# Edits to a minibinder against a flavodoxin-like domain-containing protein

The target is a flavodoxin-like domain-containing protein from Spirochaetota, possibly just one domain of it.

Target sequence: MRIGISALGHTKLSHLAETVRKSFAELGNDAVVVMDSPYSLGAYDFLIFMTEPKGLFGGLLTSVPQQLAKQEGLIGKRCLAMVRKSGLRSGHTLRKFMEALEHEGLVVVQAELFPDVKAAVRIALTAPLRRG

Starting binder sequence: YNMTDAEARALIRAAQRAYRQATGDVPAALAALERIVRSIGDPELRGRGQRFVRPFKRKEHRVSVPQQIESIRNHLQFLIDQGQRVLRESAARR

Modelled complex:
Amino acid sequence: MRIGISALGHTKLSHLAETVRKSFAELGNDAVVVMDSPYSLGAYDFLIFMTEPKGLFGGLLTSVPQQLAKQEGLIGKRCLAMVRKSGLRSGHTLRKFMEALEHEGLVVVQAELFPDVKAAVRIALTAPLRRG
Amino acid sequence: YNMTDAEARALIRAAQRAYRQATGDVPAALAALERIVRSIGDPELRGRGQRFVRPFKRKEHRVSVPQQIESIRNHLQFLIDQGQRVLRESAARR
């Protein structure tokens, strides 16, 4: 199983994405942090997306749908959506993130807020990677 | 989700049938998924299904027919899983 990890938007989540990748690698999972096009996210068997709220009121970074729209092969891919818990309305951000992902045809099998790196790793490692 | 046990069982049966019948005919498989999604009473789950079906019908796809069928099957399996979750939660309340 190839796992693609992508921090969407203009965020400072690259260290977290790498920590998650390392945690999967320690368990023997083939995981890659996907940084740039042209390598398609559609090449992975499971996708883990993470982002952070745009501001205190839980907006979604506009670069998130823009980055998703450039990708091919997302339709029907299973994914985990994670949003950093910050500000007053990060749950609103999570809902908007799910909607943006589903707009591209992704199957969001789990959507979670994470308060810190430890929680993000735990959520990622317990995600339902295999179709049940 | 706001769904009775009977509705959950009907959803599971319809999605399982559509899953088994999803082969090389992408338009037919997608139409079957669309019919199931439109029949969902719970507006949250129906909306999630519609977000998959609408873009699929309007977009050009650069993936192979087998990959397109697998994508439709992934969504059907998701619906099966949600129906099964409803039944498990209902049984736990007894």

Every statement about binding rests on a predicted interface, so structures and outcomes alike are computed rather than measured.

## F52R

For F52R, the predicted outcome is a large loss of affinity. Binder Phe52, in helix 3, lies against target Gly105, whereas the mutant cannot be placed reliably. A charged side chain probably pays heavily for shedding water where a nonpolar ring sat.

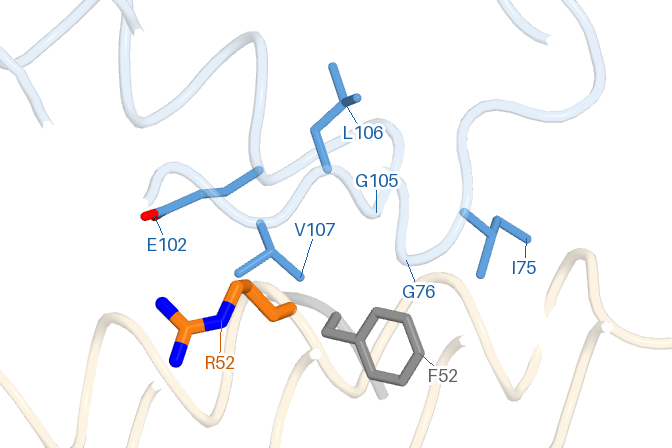
F52R, with the old side chain in gray, the new in orange, and target residues including Ile75, Gly105 and Val107 in blue. The close-ups each come from a single predicted structure, whose polar contacts are dashed; the discussion ignores those that don't recur across predictions.

## G41E and N74T

Relative to the start, G41E with N74T is predicted to disfavor complex formation. Binder Gly41, in a loop, has no persistent target contact, while Asn74 in helix 4 touches target Arg78 and hydrogen-bonds to Arg131 and the Gly76 backbone. The mutant has no dependable pose, and neither edit can be blamed alone.

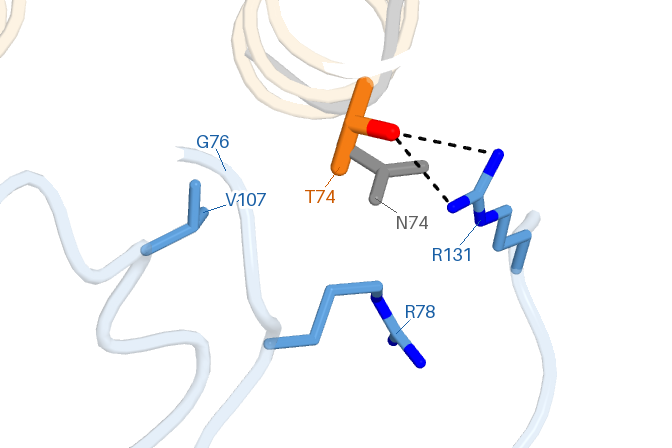
N74T beside target Gly76, Arg78, Val107 and Arg131.

## F56Y

Think of F56Y as a major downgrade to predicted binding. Binder Phe56, in helix 3, rests on target Ile75, and one added hydroxyl leaves the docking uncertain. That polar group may find no partner in a hydrophobic contact.

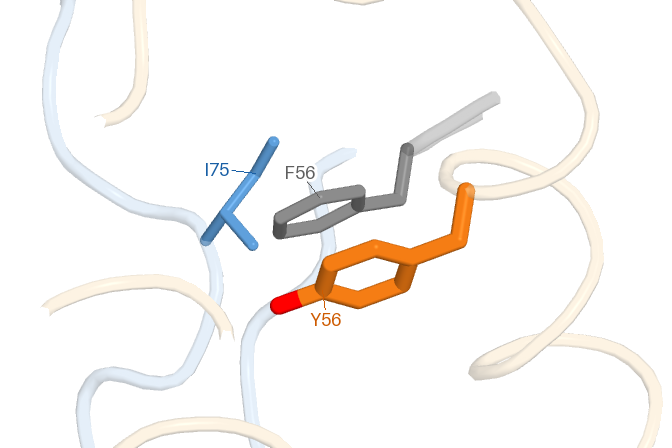
F56Y beside target Ile75.

## S71Q and F78W

The S71Q and F78W mutant looks like a far worse binder than the start in the predictions. In the binder's helix 4, Ser71 fits against target Ile75 and Gly76 and hydrogen-bonds to the Ile75 backbone, while Phe78 covers target Val107. Both replacements add bulk, so crowding is plausible, but there is no reliable pose to check.

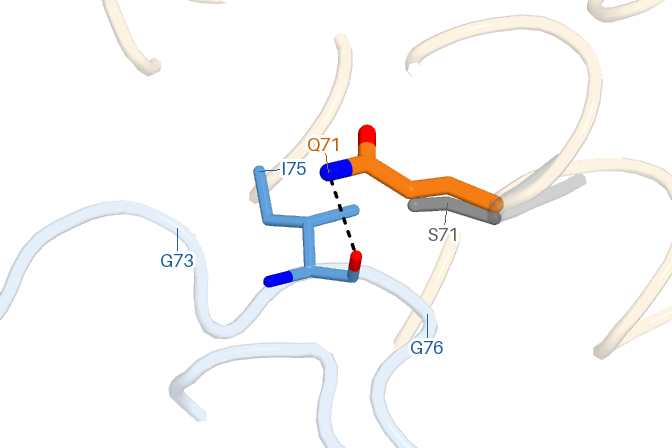
S71Q near target Gly73, Ile75 and Gly76.

## R51N and Q77T

For R51N with Q77T, the prediction is a steep drop in affinity. Binder Arg51 lies along target Glu99 and Glu102, forming a salt bridge with the latter, and binder Gln77 leans on target Arg131. The mutant has no convincing placement. Losing the charge could explain this, as could shortening either side chain.

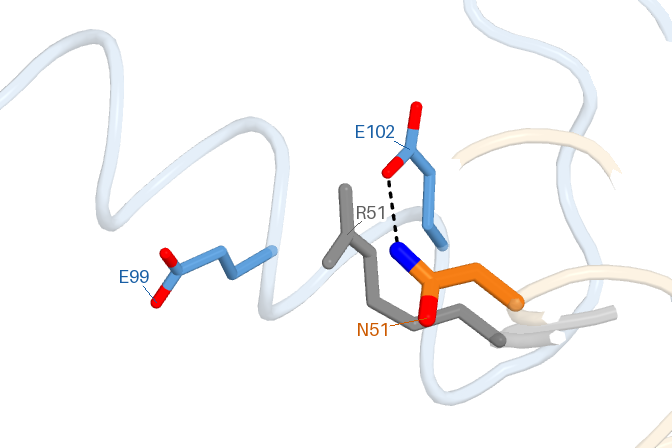
R51N near target Glu99 and Glu102.

## S71A

Compared with the start, still the best design so far, S71A is expected to favor complex formation. Binder Ala71 still touches target Ile75 but gives up serine's backbone hydrogen bond and its contact with target Gly76. Perhaps that bond does not repay the cost of burying a hydroxyl. S71A is carried forward.

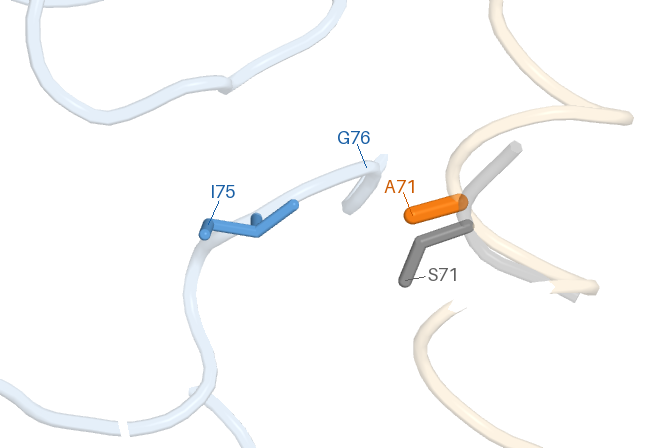
S71A beside target Ile75 and Gly76.

## P55A and V63L

Together, P55A and V63L amount to a large upgrade in computed binding. Binder Pro55 sits against target Ile75 at this stage, whereas Ala55 only grazes it and the stretch from Glu102 to Gly105. In the binder's loop, Val63 has no lasting contact, but the longer Leu63 reaches target Ile75. Binder His75 meanwhile loses its packing with target Val107. Better burial of the isoleucine or a more regular helix 3 without proline could each contribute, and both edits are kept.

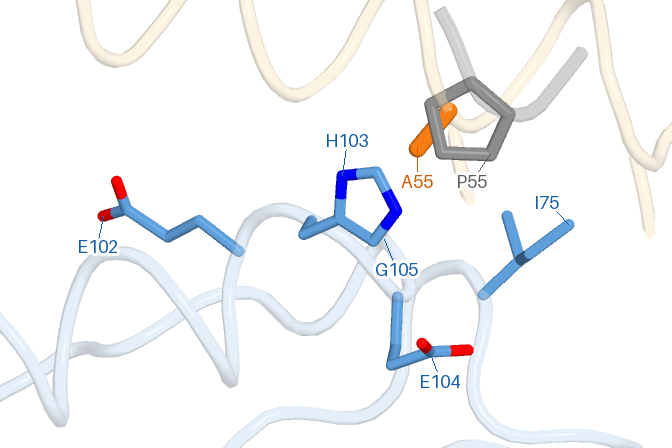
P55A with target Ile75 and Glu102 through Gly105.

## N74Y

As modelled, the N74Y mutant looks like a much poorer binder than the best design so far. Tyrosine keeps the contact with target Arg78 but loses asparagine's hydrogen bonds to Gly76 and Arg131. Packing also disappears between binder Tyr19 and target Arg131, and between binder Ala71 and target Ile75, suggesting that the ring pushes neighboring surfaces apart.

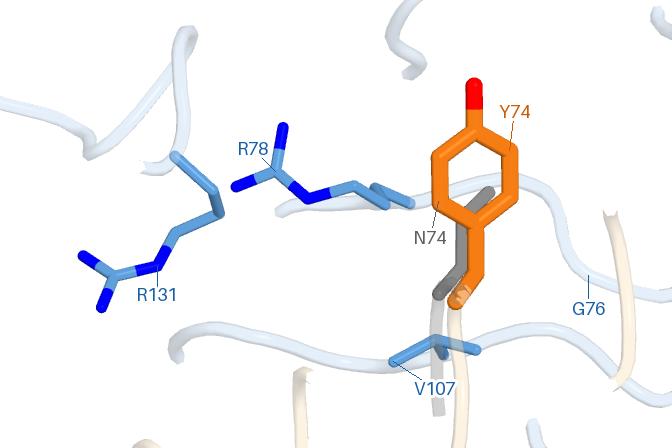
N74Y among target Gly76, Arg78, Val107 and Arg131.

## Y19T

For Y19T, predicted affinity is essentially unchanged. Binder Tyr19, in helix 1, lies against target Arg131 and hydrogen-bonds to it. Threonine does neither, and binder Arg73 now brings a like charge near that arginine. The contacts do not explain why this costs so little. Tyr19 stays.

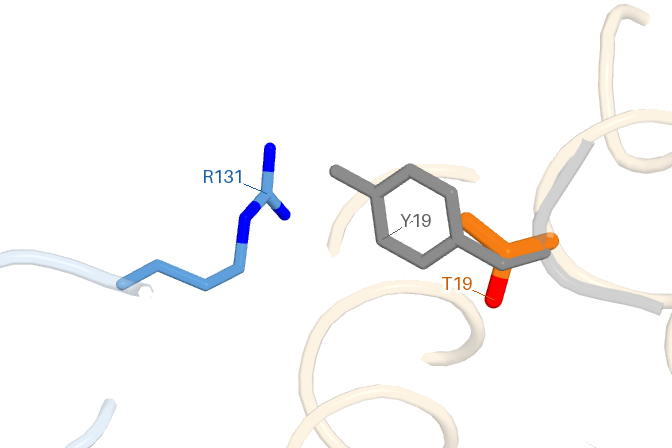
Y19T near target Arg131.

## F52L

Against the best design so far, F52L is computed to disfavor complex formation. Binder Phe52 spans target Gly105 and Val107, while leucine keeps Gly105 but trades Val107 for Glu102. With arginine also faring poorly, the site seems to prefer a broad, flat, nonpolar side chain.

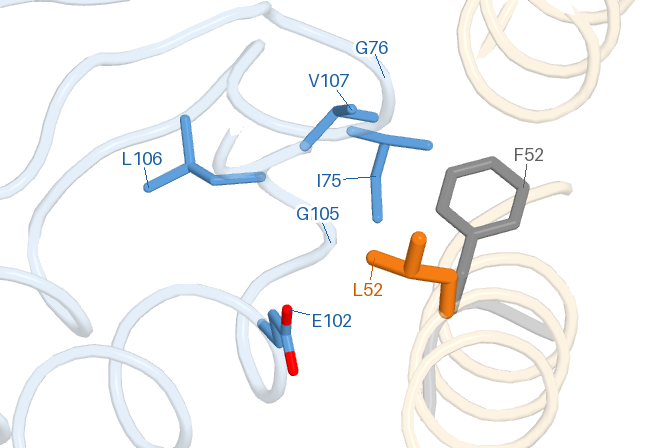
F52L with target residues including Glu102, Gly105 and Val107.

## E60G

Think of E60G as an upgrade to predicted binding. Binder Glu60 only brushes target Ile75, and glycine makes no consistent contact, so direct interactions do not account for the gain. Glycine might ease the turn from helix 3 into the loop bearing Leu63. E60G is carried forward.

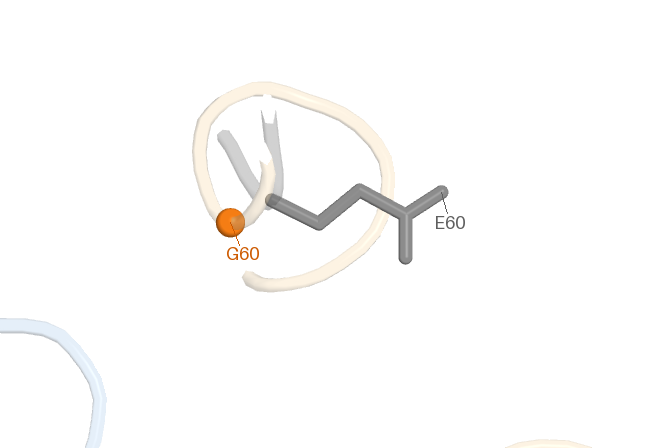
E60G, with no target residue close enough to be drawn.

## H75M

The H75M mutant is predicted to bind neither better nor worse than the best design so far. Binder His75 skims target Val107, methionine settles against it, and binder Phe78 picks up target Val109. The extra hydrophobic contact brings no clear benefit, and the edit is left behind.

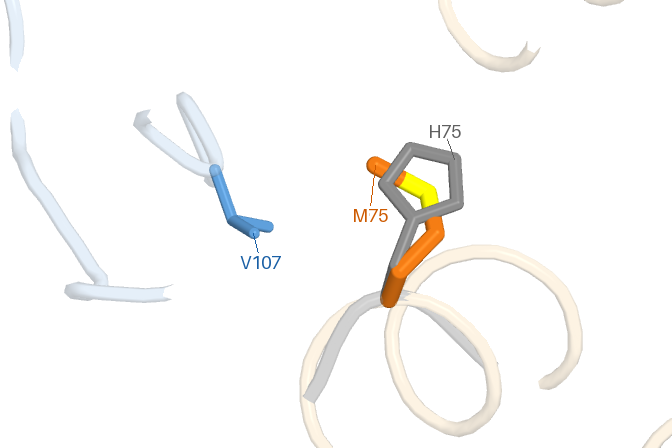
H75M beside target Val107.

## A71V

For A71V, the computed result is a large loss of affinity. Valine touches target Gly76 as well as Ile75, but binder Tyr19 loses its hold on target Arg131, and binder Lys59 comes off target Ile75. The branched side chain probably acts as a wedge. Room seems scarce here, which also fits the earlier mutant containing S71Q.

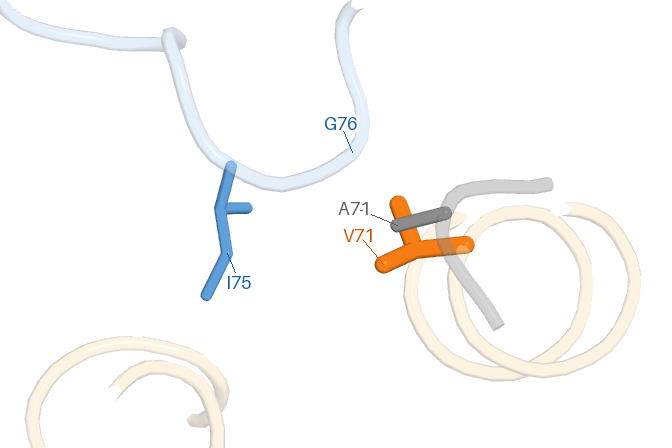
A71V beside target Ile75 and Gly76.

## F78W

Relative to the best design so far, F78W seems to leave predicted complex formation unaffected. Tryptophan preserves phenylalanine's contact with target Val107 and adds a hydrogen bond to the Val108 backbone, but is not adopted. Its tolerance points to S71Q as the trouble in the earlier pair, although the background has since changed.

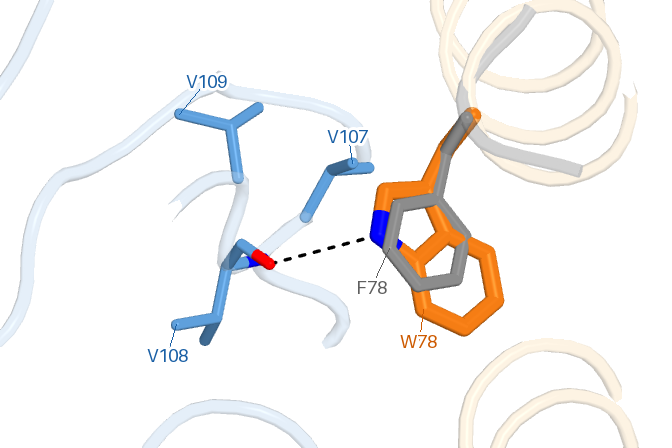
F78W alongside target Val107, Val108 and Val109.

## R48K

R48K reads as a neutral edit for modelled binding. Binder Arg48 touches target Met98 and Glu102, forms a salt bridge with Glu102 and hydrogen-bonds to the Val108 backbone. Lysine retains only the Glu102 interactions, suggesting that the positive charge is the useful part. Arg48 remains.

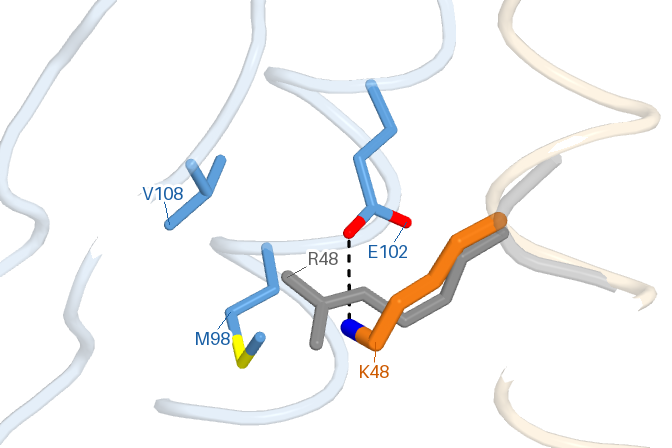
R48K with target Met98, Glu102 and Val108.

## N74T and Q82A

The N74T and Q82A mutant is expected to bind about as well as the best design so far. Threonine loses the hydrogen bond to target Gly76, but keeps the Arg78 contact and the Arg131 bond and adds Val107. Binder position 82 has no steady contact before or after. Elsewhere, binder Arg58 gains a hydrogen bond to target His103, while binder Lys59 leaves target Ile75. The earlier loss with N74T may therefore reflect G41E or the different background. Neither edit is kept.

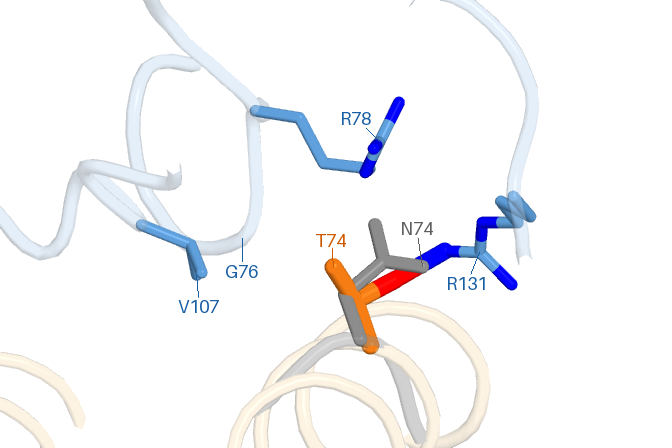
N74T among target Gly76, Arg78, Val107 and Arg131.

## A14D

For A14D, the prediction is no appreciable change in affinity. Neither alanine nor aspartate at this position in the binder's helix 1 engages the target consistently, which probably explains the indifference. Ala14 stays.

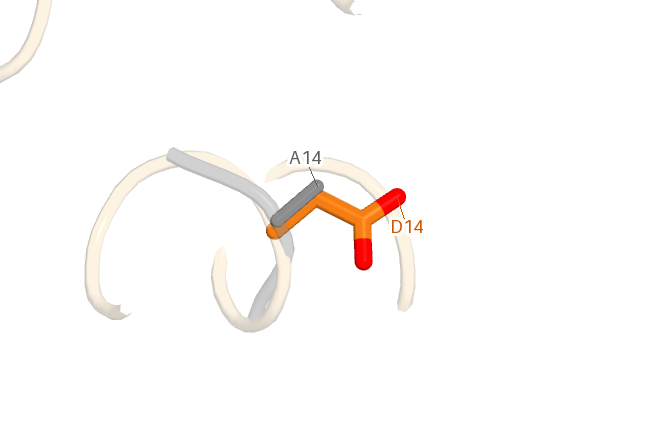
A14D, with no target residue near enough to show.

## The resulting design

The best design overall carries P55A, E60G, V63L and S71A. It is predicted to bind far better than the start, with a confidently modelled interface.

Final sequence: YNMTDAEARALIRAAQRAYRQATGDVPAALAALERIVRSIGDPELRGRGQRFVRAFKRKGHRLSVPQQIEAIRNHLQFLIDQGQRVLRESAARR

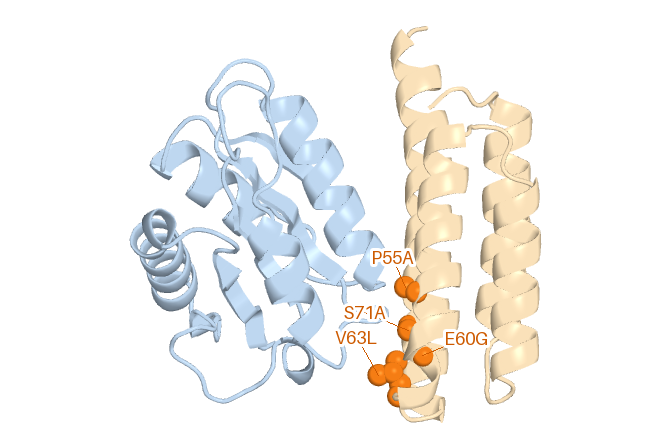
The whole final complex, with the target in pale blue, the binder in pale orange and side chains that differ from the start as orange spheres.

## What this target wants from a binder

The predictions favor a close hydrophobic fit around target Ile75, supplied by binder Phe52, Phe56, Leu63 and Ala71, with Phe52 and Phe78 covering target Val107. Phenylalanine is the best residue tried at binder positions 52 and 56, while 78 also accepts tryptophan. Position 71 does best small and nonpolar. Ala55 and Leu63 are favored as a pair, and Gly60 appears to help indirectly.

Around this core, the models pair binder Arg48 and Arg51 with target Glu102, binder Lys59 with target Glu104, and binder Glu70 with target Arg131. Lysine serves about as well at binder position 48, and the contacts of Tyr19 appear dispensable. Position 74 seems to suit a compact polar residue that can hydrogen-bond to target Arg131.

The predictions argue against arginine or leucine at binder position 52, a hydroxyl on the ring at 56, added bulk at 71 or 74, and shortening Arg51 and Gln77 together. They give no automatic reward for an extra contact, and appear to favor side chains that fit without displacing their neighbors.